Designing a minibinder against a thaumatin-like osmotin

Let's begin with the surface the binder covers on our target, osmotin, a thaumatin-like protein from Teratosphaeriaceae. Strands, loops and a little helix form a patch where aromatic rings sit among acidic and small polar side chains.

Here is the target: MQFLTLALTASAALMASAVPHQHSHLHKRQSADTFTIDVHNQCNETHTFAIYQITSEFTVNKVSPSATIRPGHSRTIQAPFQETGLRLSMNENQWAAQTLFEFGYSAWSDLTGTAYDLSVMSGSQEGISVEPSNSACPSKICFPDNCSASEGWTNADQVSDGSPADTVCYQGMTDFKVTFCPPQTS

And here is the starting binder, 70 residues long: MSEEEIEEKIKELEELGKELLKKLEEKGISYRPLLKIIQALMFAIRQGKAENPMKLLRKAFEKQLEKAEK

A model of the two together, with the target as the first chain:
């Protein structure tokens, strides 16, 4: 019964469980001064993305530089490390139909976690997925016409079911890979 | 629903929303999680898909209070 054997077995168990060693590095930041959002555009058009903060007047302020991303390409956007109410979107008109990634830290109790959700309820045609860099935090994928209630917001009445599309990951802070128009799995 | 009816409901939701944010602030509770819900309800109203947005907002507010009082 060798420690090396157990260690190898655990590694090969695979989950690849593979807690990606990179993902654990998210907790090395001394001040957690930003979220890093790796934005992939798999849509057929070039889009300009930015991070917005929802205000107490229910409008949005742009809080990152814009990133113009061609089809099949990606860019990284730094978002301020703030409590939930941040959104990544590709339309500067806050009331236009659009697909959203919403996020921020959560301080609901003595626990601090990362809150995030996907939303397609504004009449957008684009699907979206998110993969947190912290592998302990669940990935999500949502298409306007194929999206379970736990994967994304498709209508406001989901509040009545406890807002199942919202996730708070208490296993630590995380950065995100967000893909617009991801391939649909068949 | 007419554009006038939509704008009237949006205004009503804004007034209730501001009242509830102020109540959270007075209690020292973060209001930022409620902002997302308010915007989502505004989207739903604009699309004619919000059957009872004021009730949904009050329900979200009560859940916010419950979490803070654990």
């Amino acid at each position: 019964m060798q420690f090396l054997t157990l260690a190898l077995t655990a590694s090969a168990a695979l989950m690849a469980s593979a807690v990606p060693h990179q993902h654990s590095h998210l907790h090395k930041r001394q001040s957690a001064d930003t979220f890093t959002i790796d934005v992939h555009n798999q849509c057929n058009e070039t889009h300009t993305f930015a991070i917005y903060q929802i205000t107490s007047e229910f409008t949005v302020n742009k809080v990152s530089p814009s990133a113009t991303i061609r089809p099949g390409h990606s860019r990284t956007i730094q978002a301020p490390f703030q409590e939930t109410g941040l959104r990544l979107s590709m339309n500067e008109n806050q009331w236009a139909a659009q697909t959203l990634f919403e996020f921020g830290y959560s301080a609901w109790s003595d626990l601090t976690g990362t809150a995030y959700d996907l939303s397609v309820m504004s009449g957008s045609q684009e699907g979206i997925s998110v993969e947190p860099s912290n592998s302990a935090c669940p990935s999500k994928i949502c298409f306007p016409d194929n999206c379970s209630a736990s994967e994304g917001w498709t209508n406001a009445d989901q509040v009545s079911d406890g807002s199942p599309a919202d996730t708070v990951c208490y296993q630590g802070m995380t950065d995100f890979k967000v893909t617009f128009c991801p391939p649909q799995t068949s | 629903m007419s554009e006038e009816e939509i704008e009237e409901k949006i205004k009503e939701l804004e007034e209730l929303g501001k009242e509830l944010l102020k109540k959270l602030e007075e209690k020292g509770i973060s209001y930022r999680p409620l902002l997302k819900i308010i915007q989502a309800l505004m989207f739903a109203i604009r699309q004619g898909k919000a059957e009872n947005p004021m009730k949904l907002l009050r329900k979200a507010f009560e859940k916010q209070l419950e979490k803070a009082e654990k």

The binder's second helix makes most of the contacts, reaching from target E83, past D117 and D166, to W95. Its first helix leans on target F58, and its third reaches target W108. Every structure, and every verdict on binding, is computed rather than measured.

Step 1. Y31I with R32I, compared with the starting binder, produces looser predicted binding. Binder Y31 rests against target S56, while R32 hydrogen-bonds to the backbone of target I54 and touches E83. An isoleucine side chain cannot make that bond, which may matter, but the variant cannot be placed reliably, and we cannot separate the two replacements.

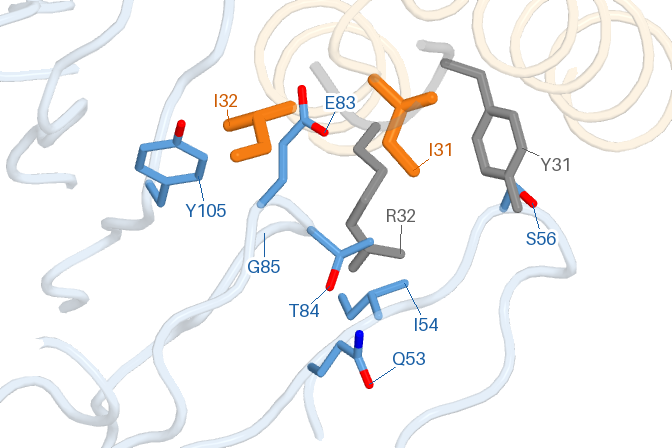
Y31I and R32I near target I54, S56 and E83, with old side chains gray, new ones orange and target residues blue. Throughout, dashed lines are the polar contacts of just the one model drawn; the text follows the consensus of the predictions, so the two can differ.

Step 2. The variant carrying K67E and K70E shows a loss in predicted affinity. Binder K67 lies against target W108, whereas the glutamate finds no lasting partner; position 70 has none before or after. The binder also shifts, and its Q39 leaves target W95. Losing these tryptophan contacts is a plausible cause.

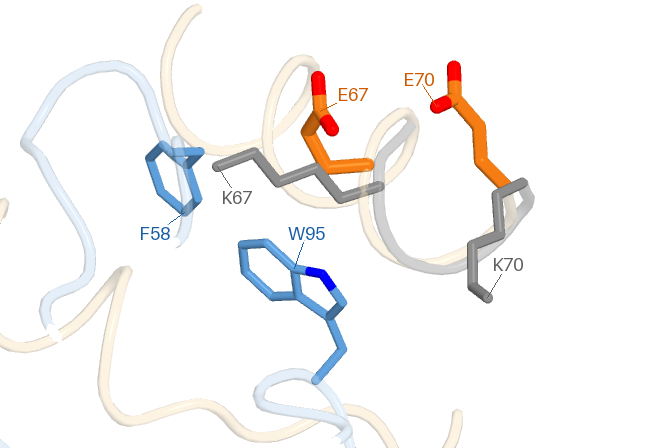
K67E and K70E, with the old binder laid onto the new pose and target F58 and W95 drawn.

Step 3. Between the K36H variant and the best design so far, still our starting sequence, the better predicted binder is the original. Binder K36 forms salt bridges with target D117 and D166 and touches E102. Histidine is shorter and mostly neutral, so it probably serves this acidic cluster poorly, though its own placement is uncertain.

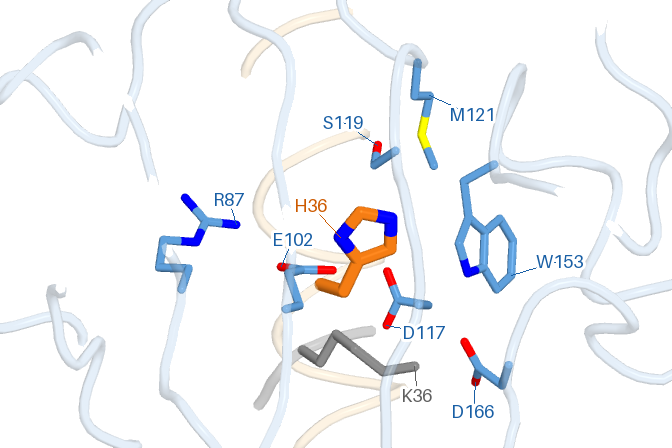
K36H among target E102, D117 and D166.

Step 4. Introduced into the same design, I37M produces a loss in modelled binding. Binder I37 sits against target W153 and V159. Perhaps a compact, branched side chain fits there better than flexible methionine, but we have no dependable structure of the variant to check.

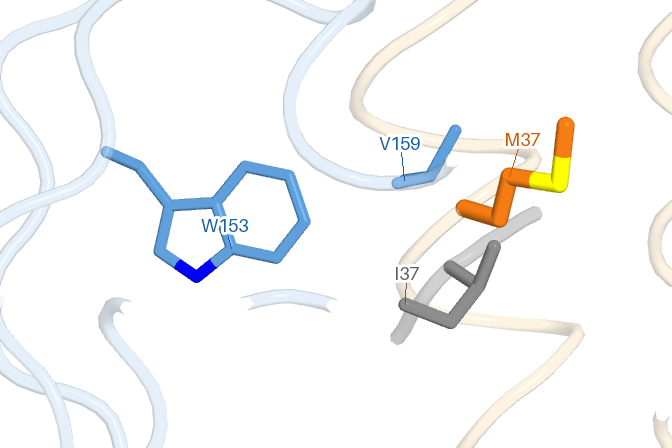
I37M beside target W153 and V159.

Step 5. L21V, in the first helix, produces tighter predicted binding, and we carry it forward. Leucine touches target S56 and F58. The smaller valine keeps only F58, while binder L35 picks up S56. The trimming may let the neighboring helix settle against the target.

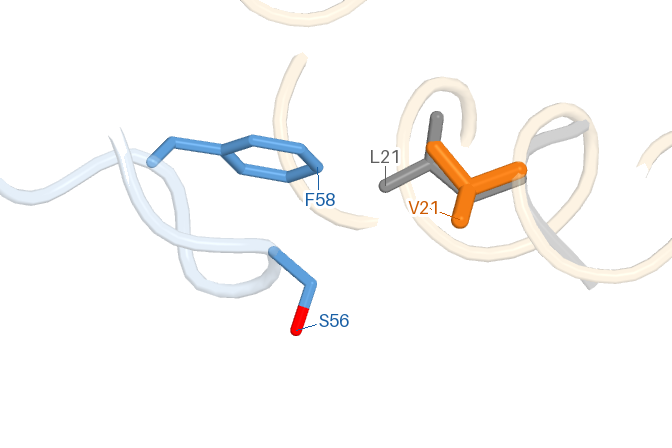
L21V beside target S56 and F58.

Step 6. For G17W with S30R, the prediction is a large loss in affinity. Binder G17 only grazes target F58, and S30, in a loop, hydrogen-bonds to target E83. Both replacements add considerable bulk, so crowding is possible, as is loss of that bond. With no trustworthy pose, we cannot tell.

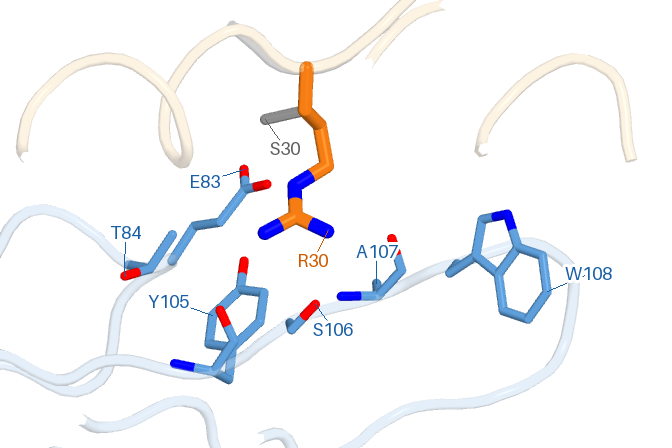
S30R near target E83, T84 and W108, with the variant laid onto the earlier design's pose.

Step 7. Of the L56Q variant and the best design so far, the latter is predicted to bind far better. Binder L56, on the third helix, rests on target A156 and D157; glutamine holds neither. The binder moves, gaining some contacts but losing those to target E83 and T84. This suggests that the leucine helps brace the whole arrangement.

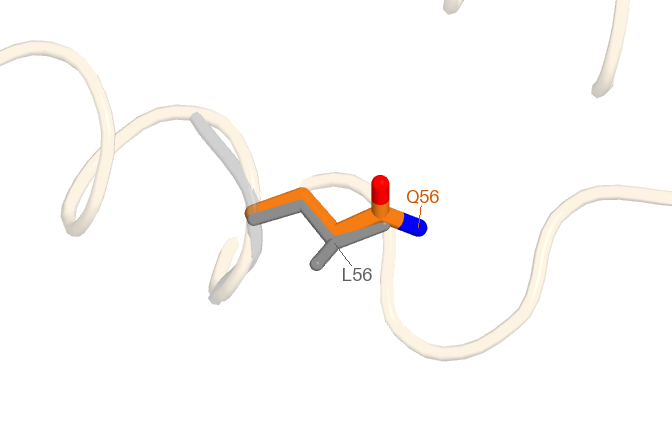
L56Q, with the old binder laid onto the new pose.

Step 8. Introducing F43Y produces essentially no net change in predicted binding, so phenylalanine stays. Binder F43, on the second helix, touches target W95, A96 and S122. In a shifted pose, tyrosine trades A96 for A97 and G123 and hydrogen-bonds to the S122 backbone. That bond may merely repay the cost of taking the hydroxyl out of water.

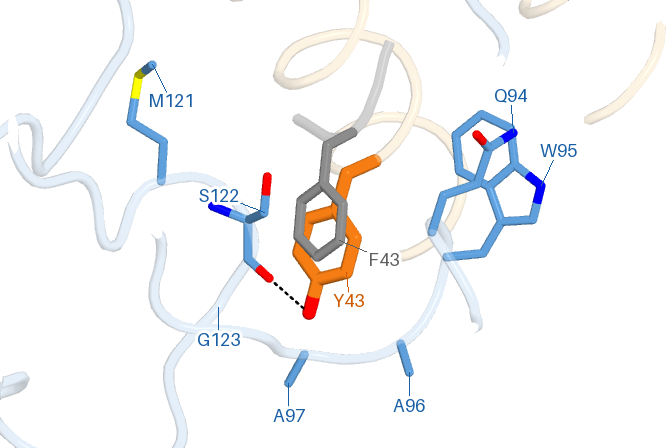
F43Y near target W95, A96, A97, S122 and G123.

Step 9. Q39M with K59E produces tighter computed binding, and both are kept. Binder Q39, in the middle of the second helix, hydrogen-bonds to target R87; methionine instead lies against I54, F58 and Q94. Binder position 59 hydrogen-bonds to target S160 with either side chain, and L35 loses target T55. The added nonpolar packing is an attractive explanation, but the charge reversal could also contribute.

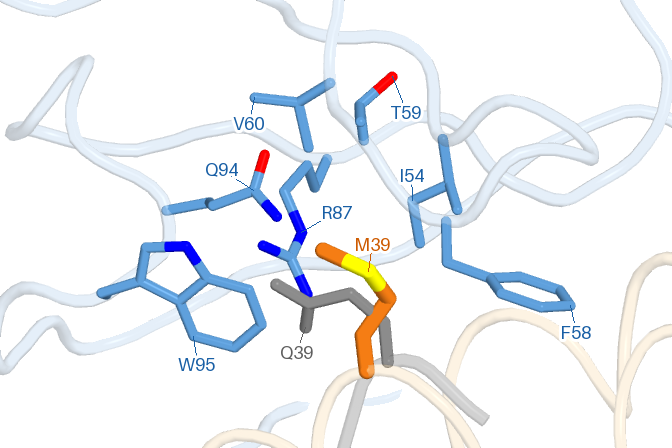
Q39M among target I54, F58, R87 and Q94.

Step 10. The variant with F43I and K63Q shows about the same predicted affinity and is set aside. Isoleucine keeps target W95 but loses S122. On the third helix, K63 only skims target V159 and G162, whereas glutamine touches G162 and hydrogen-bonds to S163 and the V159 backbone. The pose shifts, taking binder M39 off target F58, so gains and losses may cancel.

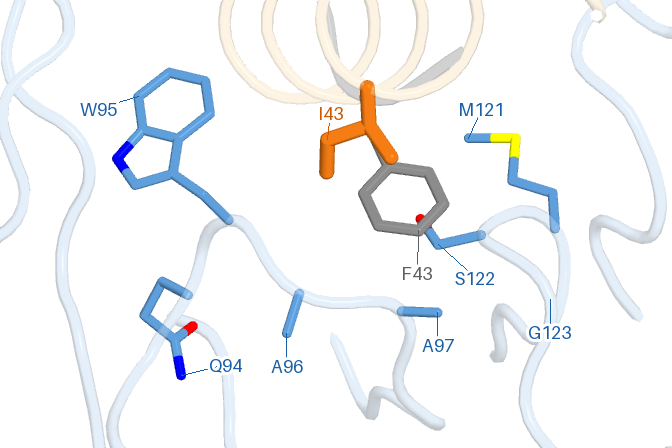
F43I near target W95 and S122.

Step 11. Between the best design so far and a variant with I37V and F43Y, neither is clearly the better predicted binder, so we adopt nothing. Valine loses target W153 and only brushes V159, while tyrosine retains target W95 and S122. In this pairing, at least, a smaller branched residue seems tolerable at binder position 37.

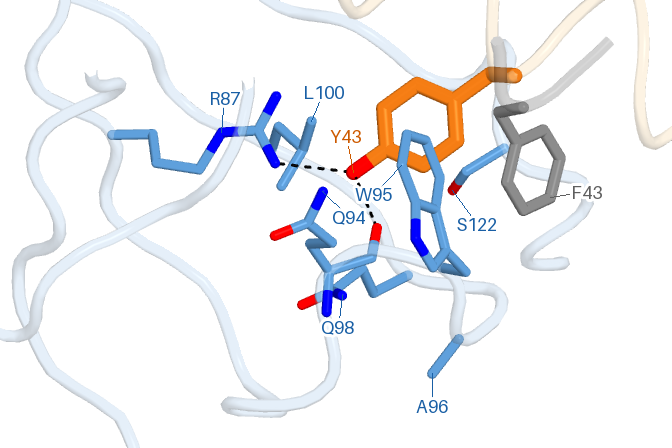
F43Y near target R87, W95 and S122.

Step 12. Introduced alone into the design that now carries M39 and E59, F43Y again leaves modelled binding about level and is not kept. The hydrogen bond to the target S122 backbone returns, and binder K18 gains a salt bridge with target E57. Extra contacts, then, need not improve the prediction.

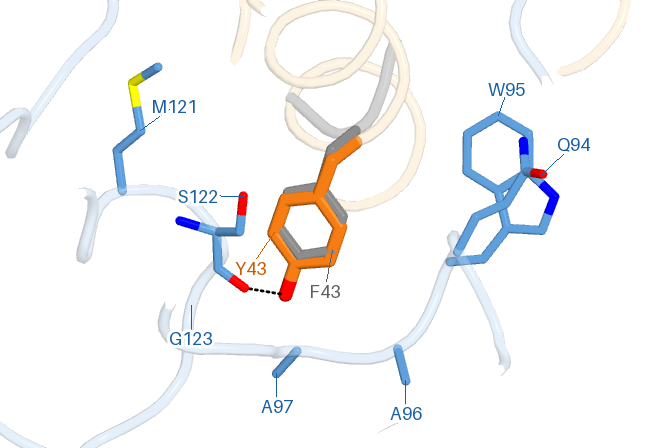
F43Y near target W95, A97 and S122.

Step 13. V21M with M42I produces tighter predicted binding, and both go forward. Binder V21 by now scarcely reaches target F58, and the longer methionine restores that contact. On the second helix, I42 touches target F58 and W95 as its predecessor did. Elsewhere, the binder picks up contacts with target T55 and T59 and gives up others with T84 and Q94. A better fit around F58 is plausible, though neither replacement can claim it alone.

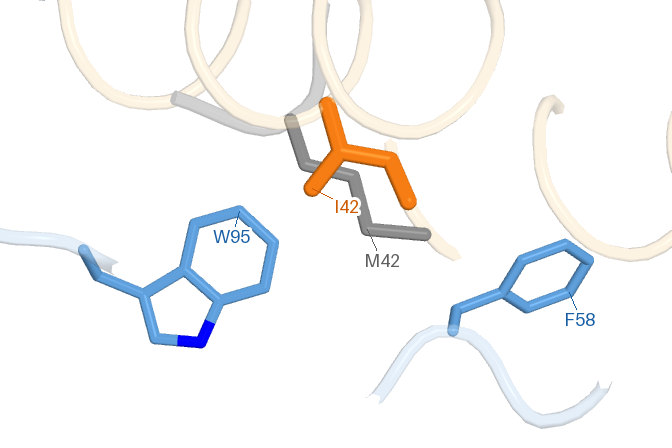
M42I beside target F58 and W95.

Step 14. Variant R32V shows a loss in computed affinity. Here binder R32 lies along target E83 and T84 and hydrogen-bonds to the backbones of I54 and T84. Valine keeps only a touch on T84, and binder K36 slips off target E102. This single replacement suggests that arginine's reach and hydrogen bonding matter.

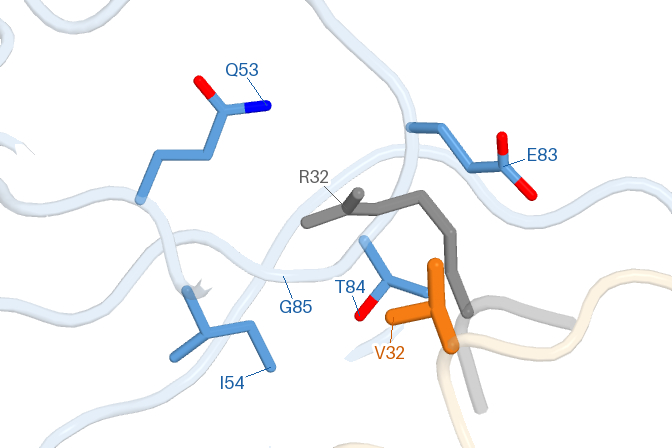
R32V near target I54, E83 and T84.

Step 15. Comparing F43R plus K63Q with the best design so far, the prediction favors neither, and the design stays unchanged. Arginine keeps target W95, loses A96 and S122, and brings its positive charge near target R87. Glutamine exchanges a contact with target G162 for a hydrogen bond to the V159 backbone, which might offset some repulsion.

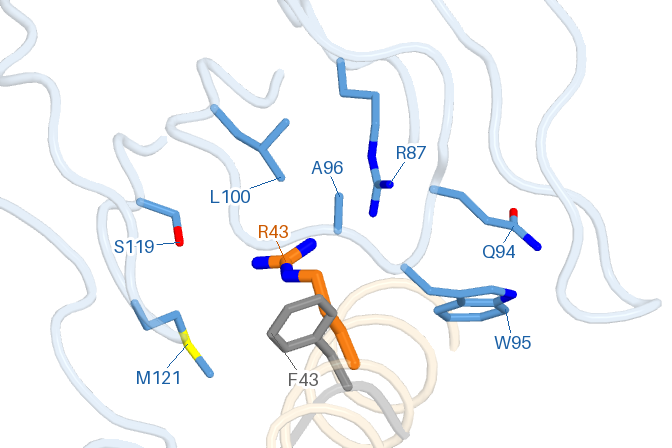
F43R near target R87 and W95.

Step 16. Introduced together, R32Y and I38T produce a loss in expected binding. Tyrosine still meets target E83 and T84 but lacks arginine's hydrogen bonds to the backbone. Threonine still meets target F58, with a more polar surface, and the binder's third helix loses target G162 and W108. The missing bonds echo step 14, although threonine may share the cost.

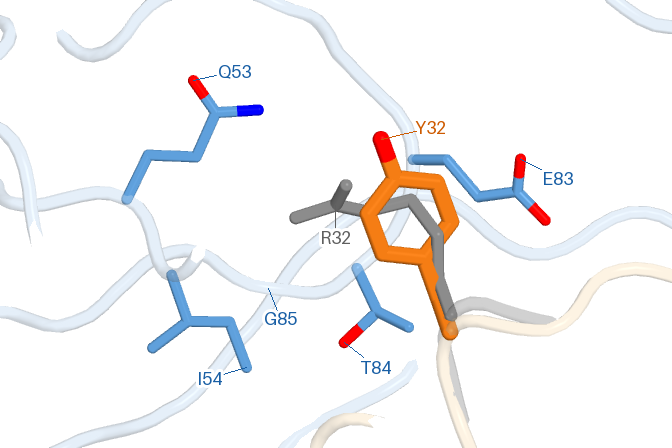
R32Y near target I54, E83 and T84.

The best design overall comes from step 13: MSEEEIEEKIKELEELGKELMKKLEEKGISYRPLLKIIMALIFAIRQGKAENPMKLLREAFEKQLEKAEK

Relative to the start, it carries L21M, Q39M, M42I and K59E. It is predicted to bind far better, and its interface is modelled with confidence.

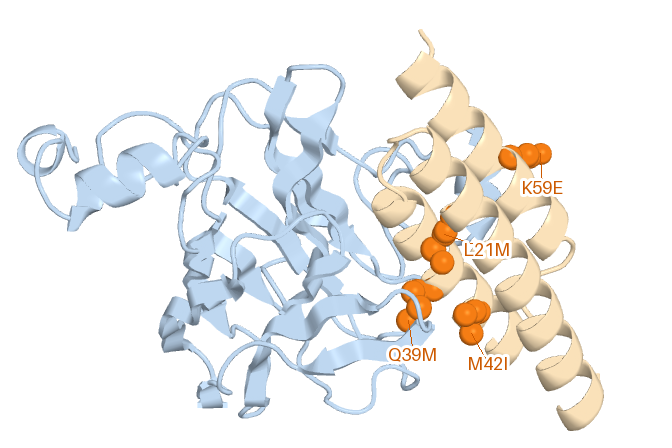
The whole final complex, with the target pale blue, the binder pale orange and side chains that differ from the start as orange spheres.

So what does this target want? The predictions favor nonpolar side chains around target F58 and W95, supplied by binder M21, L35, I38, M39 and I42. They favor two long, positive anchors: binder R32 for the backbone of target I54 and T84, and binder K36 for target D117 and D166. They also favor a branched hydrophobic residue at binder position 37, near target V159, and leucine at 56, against target A156 and D157. Binder position 43 appears permissive, with every side chain tried still reaching target W95.

The predictions argue against giving up either anchor, putting methionine at 37 or putting polar glutamine at 56. Judging from paired replacements only, they also discourage bulk at binder positions 17 and 30, and glutamates at 67 and 70.